The target is a DUF3990 domain-containing protein from Acidaminococcus, or possibly one domain of it, and the binder is a nanobody. All structures and effects on binding here come from a prediction model, not from laboratory measurement.

Target sequence: MFKETVYHGTIQQKADAIVKEGFIESSKDIEWLGTGIYFFAKREDAELWAENEAAKKKNKVTKPCLLQANIFCNDDEFLDLDIEENMAEMERTILPFLEKGEEGHPVINGDNSGVKLRCLACNFYKKLKGIKILAYSFPKRIMVNKLGFRVCLKQRQYAVSSNKNIGEVKKFR

Starting nanobody, numbered sequentially along the chain: DVQLQASGGGSVQAGGSLRLSCVASQNLTDKYLMGWYRQVPGSQRERVALIFESLTDYAGSVEGRFTISRDNAKNSIYLQMNNLKPEDSAVYYCRAYYKKTYWGQGTQVTVSS

Here is the predicted structure of the unmutated complex.
Amino acid sequence: MFKETVYHGTIQQKADAIVKEGFIESSKDIEWLGTGIYFFAKREDAELWAENEAAKKKNKVTKPCLLQANIFCNDDEFLDLDIEENMAEMERTILPFLEKGEEGHPVINGDNSGVKLRCLACNFYKKLKGIKILAYSFPKRIMVNKLGFRVCLKQRQYAVSSNKNIGEVKKFR
Amino acid sequence: DVQLQASGGGSVQAGGSLRLSCVASQNLTDKYLMGWYRQVPGSQRERVALIFESLTDYAGSVEGRFTISRDNAKNSIYLQMNNLKPEDSAVYYCRAYYKKTYWGQGTQVTVSS
């Protein structure tokens, strides 16, 4: 059994609705890892997301709100793409359907190429393998920590297929 | 086994449009990855467009000109090809995949200057 405590950053009105009614699956975002209900592994990443959402003009000046949830599935329904072997297997499965000759490339100047393909690939691979929860860490930047080590700041996210995989949701305050 | 029947090819002048159809012999559930590919003589078959559920992906050379769509009630996918160019001339194939791959017969598209 896979289980994790995770965080969802949003605005107060949406948070109230989610606590009362659950997540709206028909309006799930198609972002980074395809269709799903998105969570951050770290509270501070969700807090930053909530602040950014509250600052958007379409949301008015409203309060950010942080939700805490438990997510769960059977071990064979969880896919962690931070594990190199899992990423390689997904790549091998999808590559025969793509144009030959393209290689991975360094990310320069905020390159967003391939996001549509990544979302399609994630959705197909989840269906093919019966995956309910997909994890991946998005790189943010490289910095030098206080001890002099070069570290890559990462933002681990989970894409969760349905409310059936989400336990109790509560406001974190 | 899934059998795929592609149709809708033909000859058209540059700037014209064609609509390709691919009909499956059985229900293509939303678990299938579907697509259109094309091949010119002397080259490998190349991806044109993919569709899975409502998500689509296009080769850069056709982005904005071609549209793939899916009608599960008719067990079909389509490729609407607009603003056709001579370099779009090829034999077009449809493909369906879930654990096993199935190819349709080719349909010729010829675009003249």
């Amino acid at each position: 059994m896979f289980k994790e405590t995770v965080y969802h950053g949003t605005i107060q009105q949406k948070a109230d609705a989610i606590v009362k009614e659950g997540f709206i699956e028909s309006s799930k975002d198609i972002e980074w890892l395809g269709t799903g209900i998105y969570f951050f592994a770290k509270r501070e990443d969700a807090e930053l997301w909530a602040e950014n959402e509250a600052a958007k003009k379409k949301n008015k000046v409203t309060k950010p709100c942080l939700l805490q949830a438990n997510i769960f599935c059977n071990d064979d329904e969880f896919l962690d793409l931070d594990i190199e072997e899992n990423m390689a297997e997904m790549e091998r499965t999808i590559l025969p359907f793509l144009e030959k000759g393209e290689e991975g490339h360094p990310v320069i100047n905020g390159d967003n190429s391939g996001v549509k393909l990544r979302c399609l690939a994630c959705n197909f691979y989840k269906k093919l393998k019966g995956i309910k929860i997909l994890a991946y860490s998005f790189p943010k930047r490289i910095m030098v920590n206080k001890l002099g080590f070069r570290v890559c700041l990462k933002q681990r996210q989970y894409a969760v297929s349905s409310n059936k995989n989400i336990g109790e949701v509560k406001k974190f305050r | 086994d899934v059998q795929l029947q592609a149709s809708g090819g033909g000859s058209v002048q540059a700037g014209g449009s064609l609509r390709l159809s691919c009909v499956a012999s059985q229900n293509l559930t939303d678990k299938y990855l579907m697509g259109w590919y094309r091949q010119v003589p002397g080259s490998q078959r190349e991806r044109v467009a993919l569709i899975f559920e409502s998500l689509t992906d296009y080769a850069g050379s056709v982005e904005g000109r071609f549209t793939i769509s899916r009608d599960n009630a008719k067990n079909s996918i389509y490729l609407q090809m607009n603003n056709l160019k001579p370099e779009d001339s090829a034999v077009y194939y449809c493909r369906a995949y879930y654990k096993k791959t199935y190819w349709g017969q080719g349909t010729q598209v010829t675009v003249s200057s």

The nanobody sits against a largely hydrophobic, helical surface. Its Leu33 in CDR1 touches target Phe97, Leu120 and Phe124, while CDR2 covers the helix running from target Lys116 to Lys127, and CDR3 reaches target Phe97, Phe124 and Leu128. Framework Tyr37 hydrogen-bonds to the backbone of target Phe97. Substitutions are always in the binder, and each variant is compared with the reference, the best design so far.

Problem. Tell me if Leu33Phe + Phe52Leu + Leu55Gln compromises predicted binding.

Solution. Yes, severely. In the reference, all three residues touch target Leu120, and binder Phe52 also meets target Asn123, Phe124 and Lys127. The variant cannot be placed with confidence, and the blame cannot be divided.

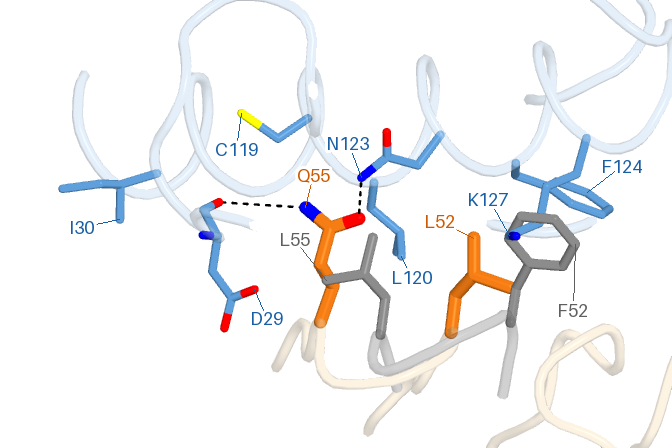
Phe52Leu and Leu55Gln near target Leu120, Asn123 and Phe124, with old side chains gray, new ones orange and target residues blue. Only one of the repeated predictions is pictured each time, with dashes for its possible hydrogen bonds; the text counts only contacts that most of the models share.

Problem. Imagine a variant differing only by Phe52Leu. How would its predicted affinity compare?

Solution. It is far lower, again without a reliable pose. Leucine keeps this CDR2 position hydrophobic, but probably cannot replace a broad, flat ring lying across four target residues.

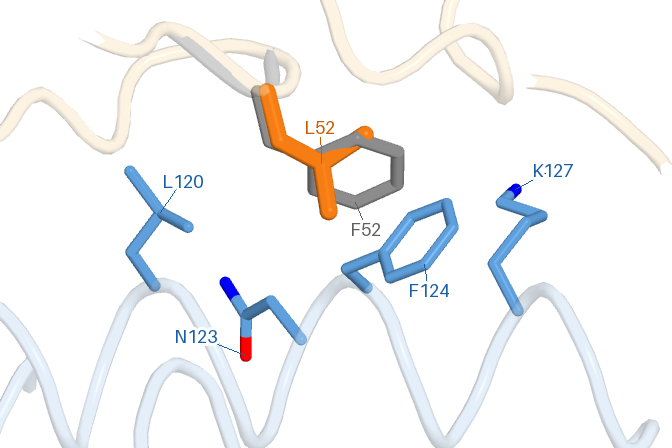
Phe52Leu laid onto the earlier pose, beside target Leu120, Asn123, Phe124 and Lys127.

Problem. Does Tyr97Arg favour modelled binding or disfavour it?

Solution. It strongly disfavours it. The CDR3 tyrosine rests against target Phe97 and Phe124, whereas the arginine variant finds no convincing position. A charge may be costly on this nonpolar patch.

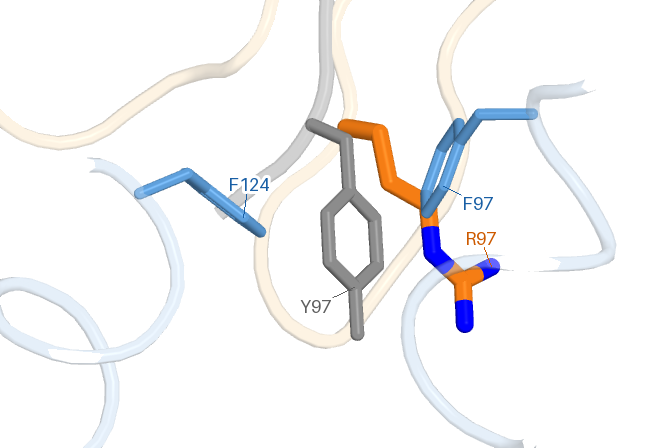
Tyr97Arg laid onto the earlier pose, beside target Phe97 and Phe124.

Problem. Could you tell me if Asp57Glu improves predicted binding?

Solution. No, it is on a par. Both acids touch target Leu117 from CDR2, and the extra methylene finds no new partner.

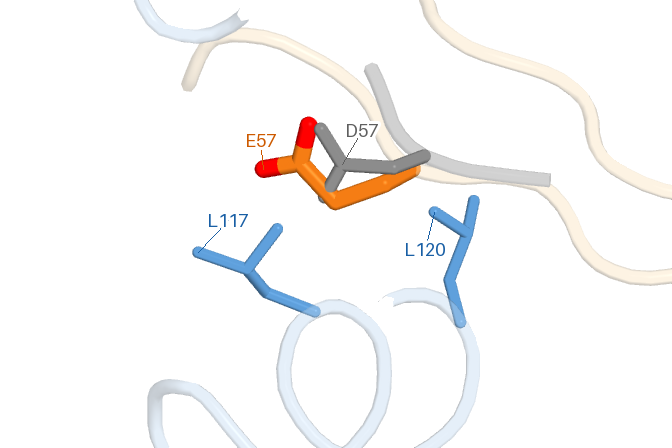
Asp57Glu with target Leu117 and Leu120.

Problem. Does Asp57Val compromise computed binding relative to the reference?

Solution. No, it is an improvement. Valine keeps the contact with target Leu117 and adds Lys116 and Leu120. A nonpolar side chain apparently suits these leucines better than an acid, even though binder Glu63 loses its salt bridge to target Lys116. This variant becomes the reference.

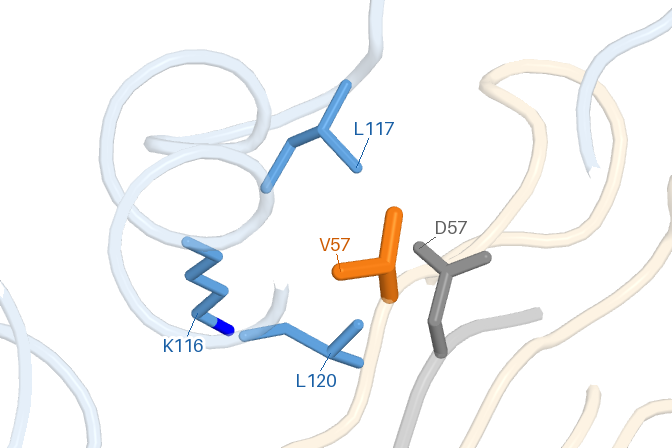
Asp57Val with target Lys116, Leu117 and Leu120.

Problem. Tell me if Phe52Gly compromises predicted binding.

Solution. Yes, badly. Glycine leaves no side chain to cover target Leu120, Asn123, Phe124 and Lys127, and no dependable pose emerges. The ring looks like an anchor.

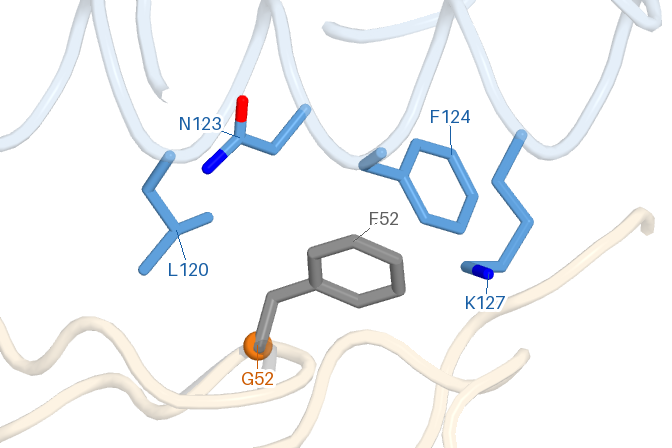
Phe52Gly with target Leu120, Asn123, Phe124 and Lys127.

Problem. Imagine a variant differing only by Tyr97Val. What affinity is expected?

Solution. A comparable one. Valine still touches target Phe97 and Phe124, and binder Arg95 gains a hydrogen bond to the backbone of target Phe97. The ring seems dispensable here, and the reference stays.

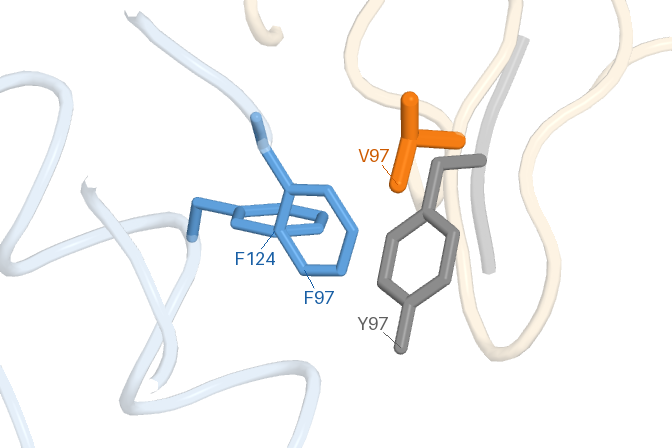
Tyr97Val with target Phe97 and Phe124.

Problem. Does Ser54Lys + Leu55Asn + Tyr98Phe favour predicted binding or disfavour it?

Solution. It favours it. In CDR2, Asn55 gives up leucine's contacts with target Asp29 and Cys119, keeps Leu120, and now hydrogen-bonds to target Asn123, pairing amide with amide. Binder Ser54 only grazed target Asp29, and lysine has no lasting partner. In CDR3, Phe98 adds target Lys127 to the existing Leu128 contact. Binder Arg47 also meets target Glu99, although binder Glu46 comes near that same negative charge. No substitution can be credited alone, and all three enter the reference.

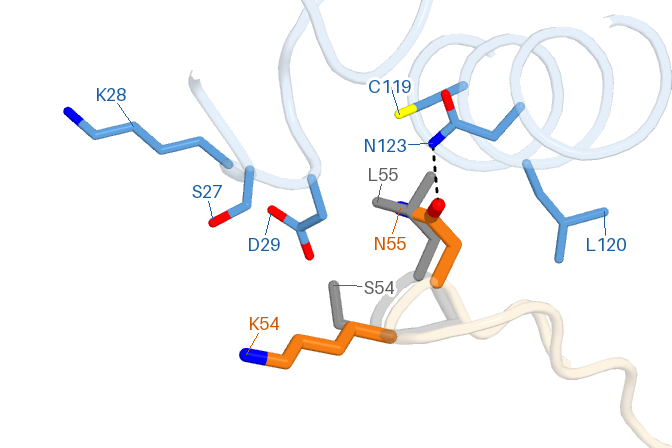
Leu55Asn and Ser54Lys near target Asp29, Cys119, Leu120 and Asn123.

Problem. Could you tell me if Lys31Asp + Met34Tyr + Thr56Ile improves modelled binding?

Solution. No, it declines. In CDR1, Asp31 adds a salt bridge to target Lys127, which the lysine merely touched, but binder Arg47 loses its bridge to target Glu102. Binder position 34 has no stable target contact either way, and position 56 stays marginal. The contacts single out no cause.

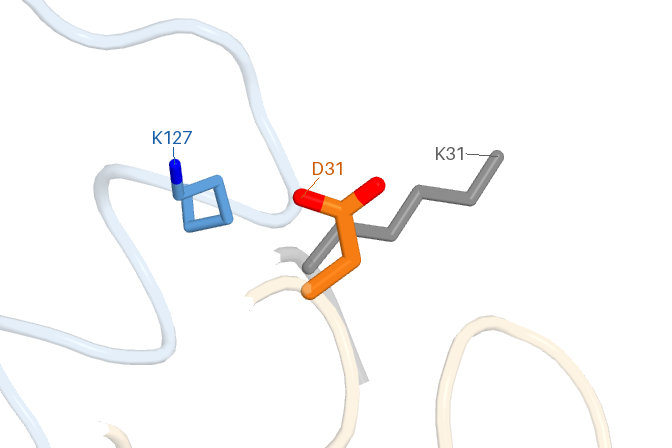
Lys31Asp with target Lys127.

Problem. Does Phe52Trp + Glu53Ile + Asn55Tyr compromise predicted binding?

Solution. Yes, heavily, and the pose becomes uncertain. These CDR2 substitutions enlarge the anchoring ring and remove the groups that form a salt bridge with target Lys127 and a hydrogen bond with target Asn123. Crowding or lost polar pairing could be responsible.

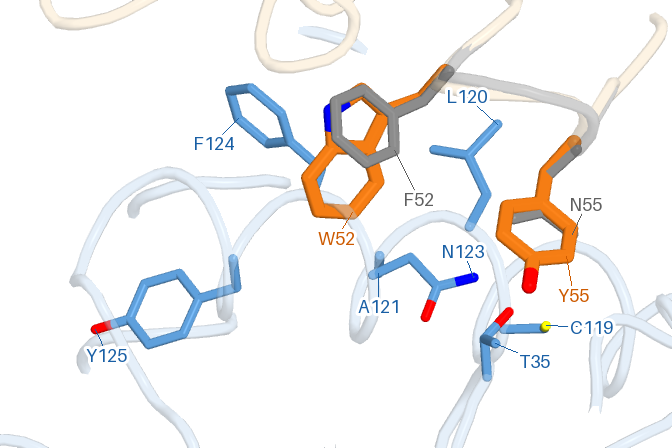
Asn55Tyr and Phe52Trp laid onto the earlier pose, near target Leu120, Asn123 and Phe124.

Problem. Tell me if Phe52Arg compromises computed binding.

Solution. Yes, it does. The nanobody takes a different pose, in which arginine touches target Phe97 and forms a salt bridge with target Glu99. This apparently fails to repay the loss of the ring's packing along the helix.

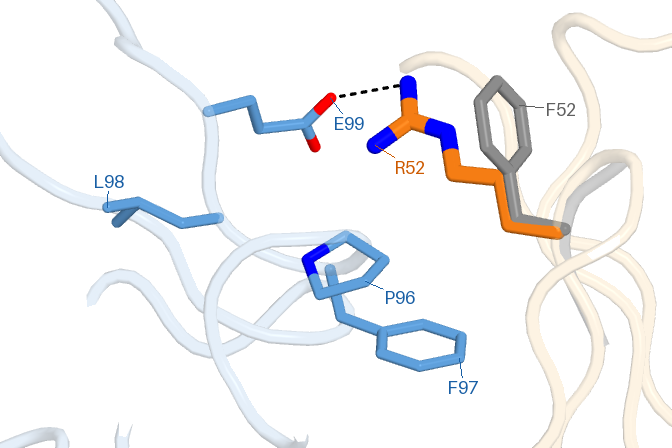
Phe52Arg near target Phe97 and Glu99, with the old binder laid onto the new pose.

Problem. Imagine the reference with Leu33Tyr + Leu50Ala + Val57Leu. How would its predicted affinity compare?

Solution. It is much lower. Binder Tyr33 adds target Leu120 and a hydrogen bond to the backbone of target Phe97, and Leu57 keeps valine's partners. However, Ala50 in CDR2 no longer reaches target Phe97, the pose shifts, and binder Arg47 loses target Glu99 and Glu102. Adding bulk in two places and removing it in another may spoil the fit.

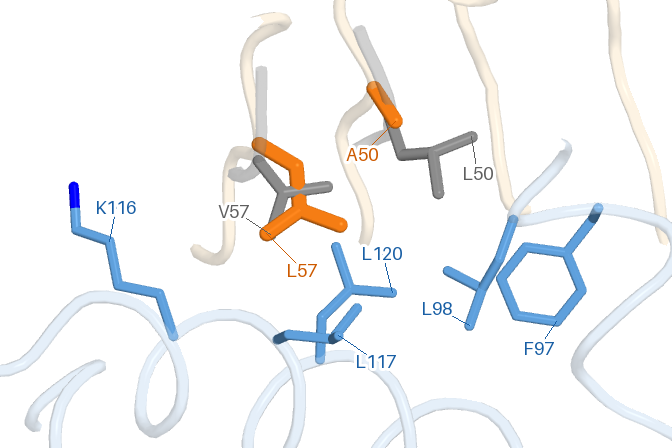
Val57Leu and Leu50Ala near target Phe97, Lys116, Leu117 and Leu120.

Problem. Does Leu33Phe + Tyr97Phe + Phe98Tyr favour modelled binding or disfavour it?

Solution. It disfavours it sharply. Binder Phe33 gains target Leu120, binder position 97 keeps its partners, and binder Tyr98 loses target Lys127. These modest changes do not explain so large a drop.

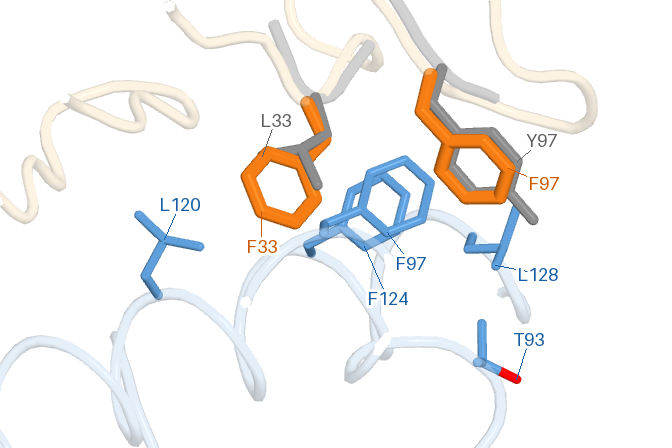
Leu33Phe and Tyr97Phe near target Phe97, Leu120 and Phe124.

Problem. Could you tell me if Thr56Ile alone improves predicted binding?

Solution. No, it is about level. Either residue only brushes target Lys116 and Leu120. The earlier decline therefore probably involved Lys31Asp, Met34Tyr or the combination.

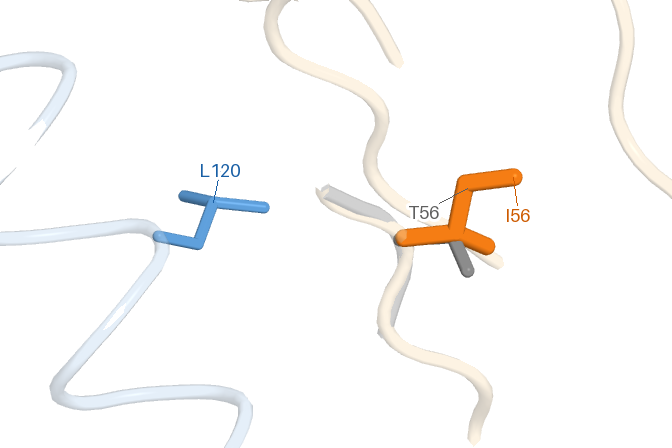
Thr56Ile with target Leu120.

Problem. Does Thr56Ser + Tyr58Ser + Tyr97Arg compromise expected binding?

Solution. Yes. The two CDR2 positions make little or no contact before or after. Binder Arg97 keeps target Phe97 but loses Phe124 as the pose shifts, and it hydrogen-bonds to the backbone of target Pro96, which binder Arg95 releases. Arginine is the likeliest culprit, given its earlier result alone.

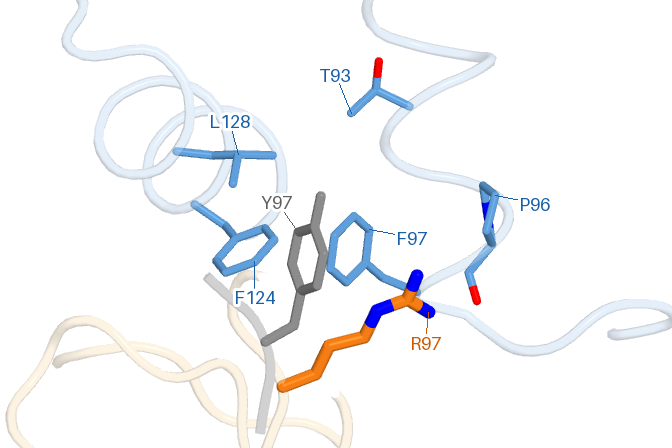
Tyr97Arg near target Pro96, Phe97 and Phe124.

Problem. Tell me if Tyr32Ser + Leu33Gln + Leu50Ile compromises predicted binding.

Solution. Yes, greatly. Binder Ser32 just reaches target Phe124, Gln33 puts a polar amide against target Phe97 and Phe124, and Ile50 trades target Phe97 for Leu120. Binder Lys31 and Phe98 both lose target Lys127. The amide is a plausible liability, but its effect is not isolated.

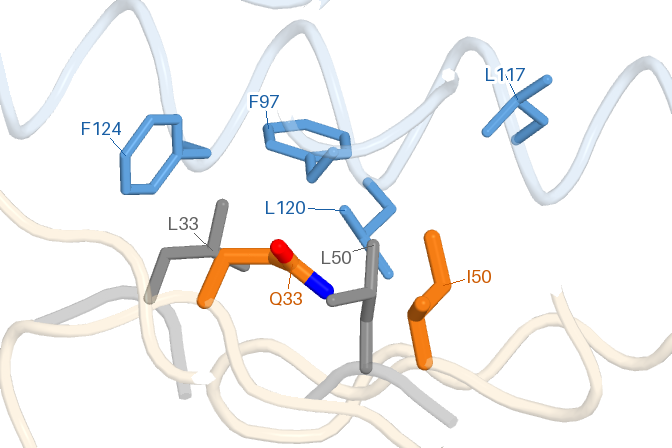
Leu33Gln and Leu50Ile near target Phe97, Leu120 and Phe124.

Problem. Imagine a variant differing only by Glu53Gln. How would its computed affinity compare?

Solution. It is roughly unchanged. The neutral amide loses the salt bridge to target Lys127, which suggests that this pairing contributes little.

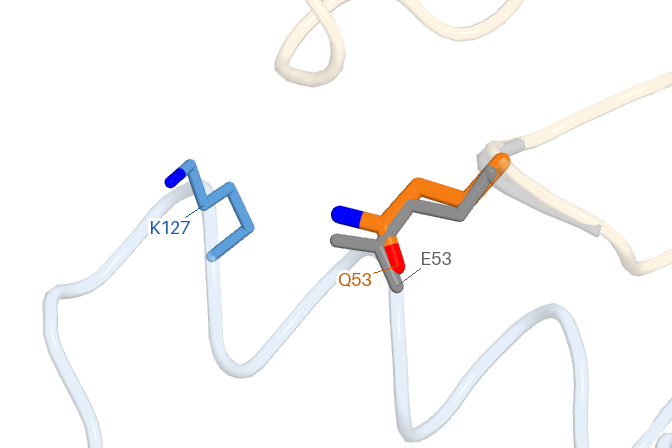
Glu53Gln with target Lys127.

Problem. Does Tyr97Gly favour predicted binding or disfavour it?

Solution. Neither, it seems. Glycine scarcely meets target Phe97 and Phe124, and the pose shifts. Binder Leu33 gains target Leu120, while binder Tyr37 and Arg47 hydrogen-bond to the backbone of target Leu98. These gains may offset the missing ring and Arg47's lost contacts with target Glu99 and Glu102.

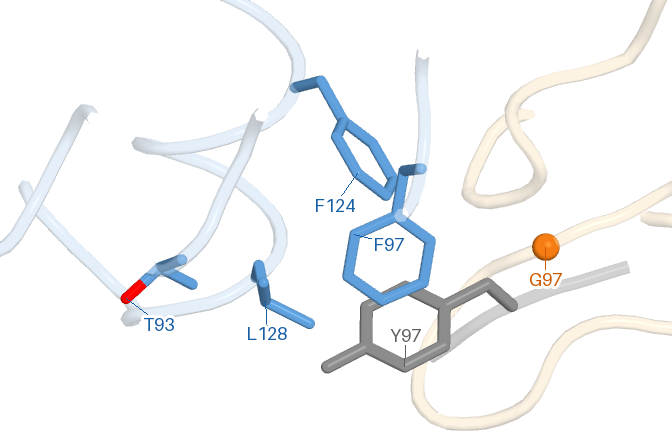
Tyr97Gly near target Phe97 and Phe124.

The best design carries Ser54Lys + Leu55Asn + Asp57Val + Tyr98Phe. It is predicted to bind far better than the starting nanobody, with moderate confidence in the modelled interface.

Final sequence: DVQLQASGGGSVQAGGSLRLSCVASQNLTDKYLMGWYRQVPGSQRERVALIFEKNTVYAGSVEGRFTISRDNAKNSIYLQMNNLKPEDSAVYYCRAYFKKTYWGQGTQVTVSS

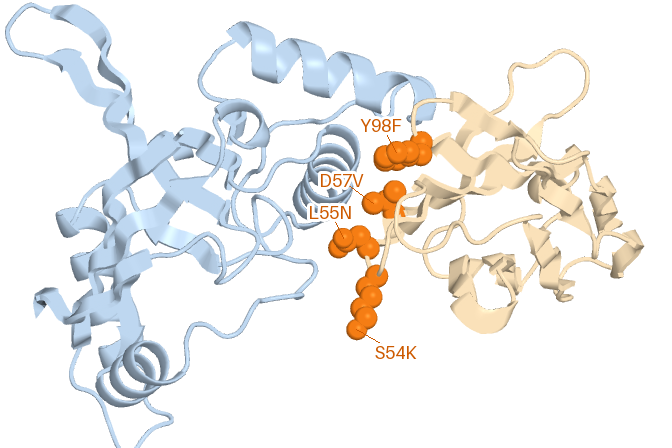
The final complex, with the target pale blue, the binder pale orange and side chains that differ from the start as orange spheres.

For this target, the predictions favour nonpolar cover over its Phe97, Leu117, Leu120 and Phe124. On the binder, they most clearly favour phenylalanine at 52, and valine over an acid at 57. Leucines at 33 and 50 are worth keeping, although they were only changed in combinations. Asn55, hydrogen-bonded to target Asn123, and Phe98, against target Lys127 and Leu128, are favoured as a set with Lys54.

Binder positions 53 and 56 allow some change, and 97 accepts tyrosine, valine or even glycine. The predictions argue against arginine at 97, against replacing Phe52, and against assuming that an added salt bridge or hydrogen bond will make up for disturbed packing.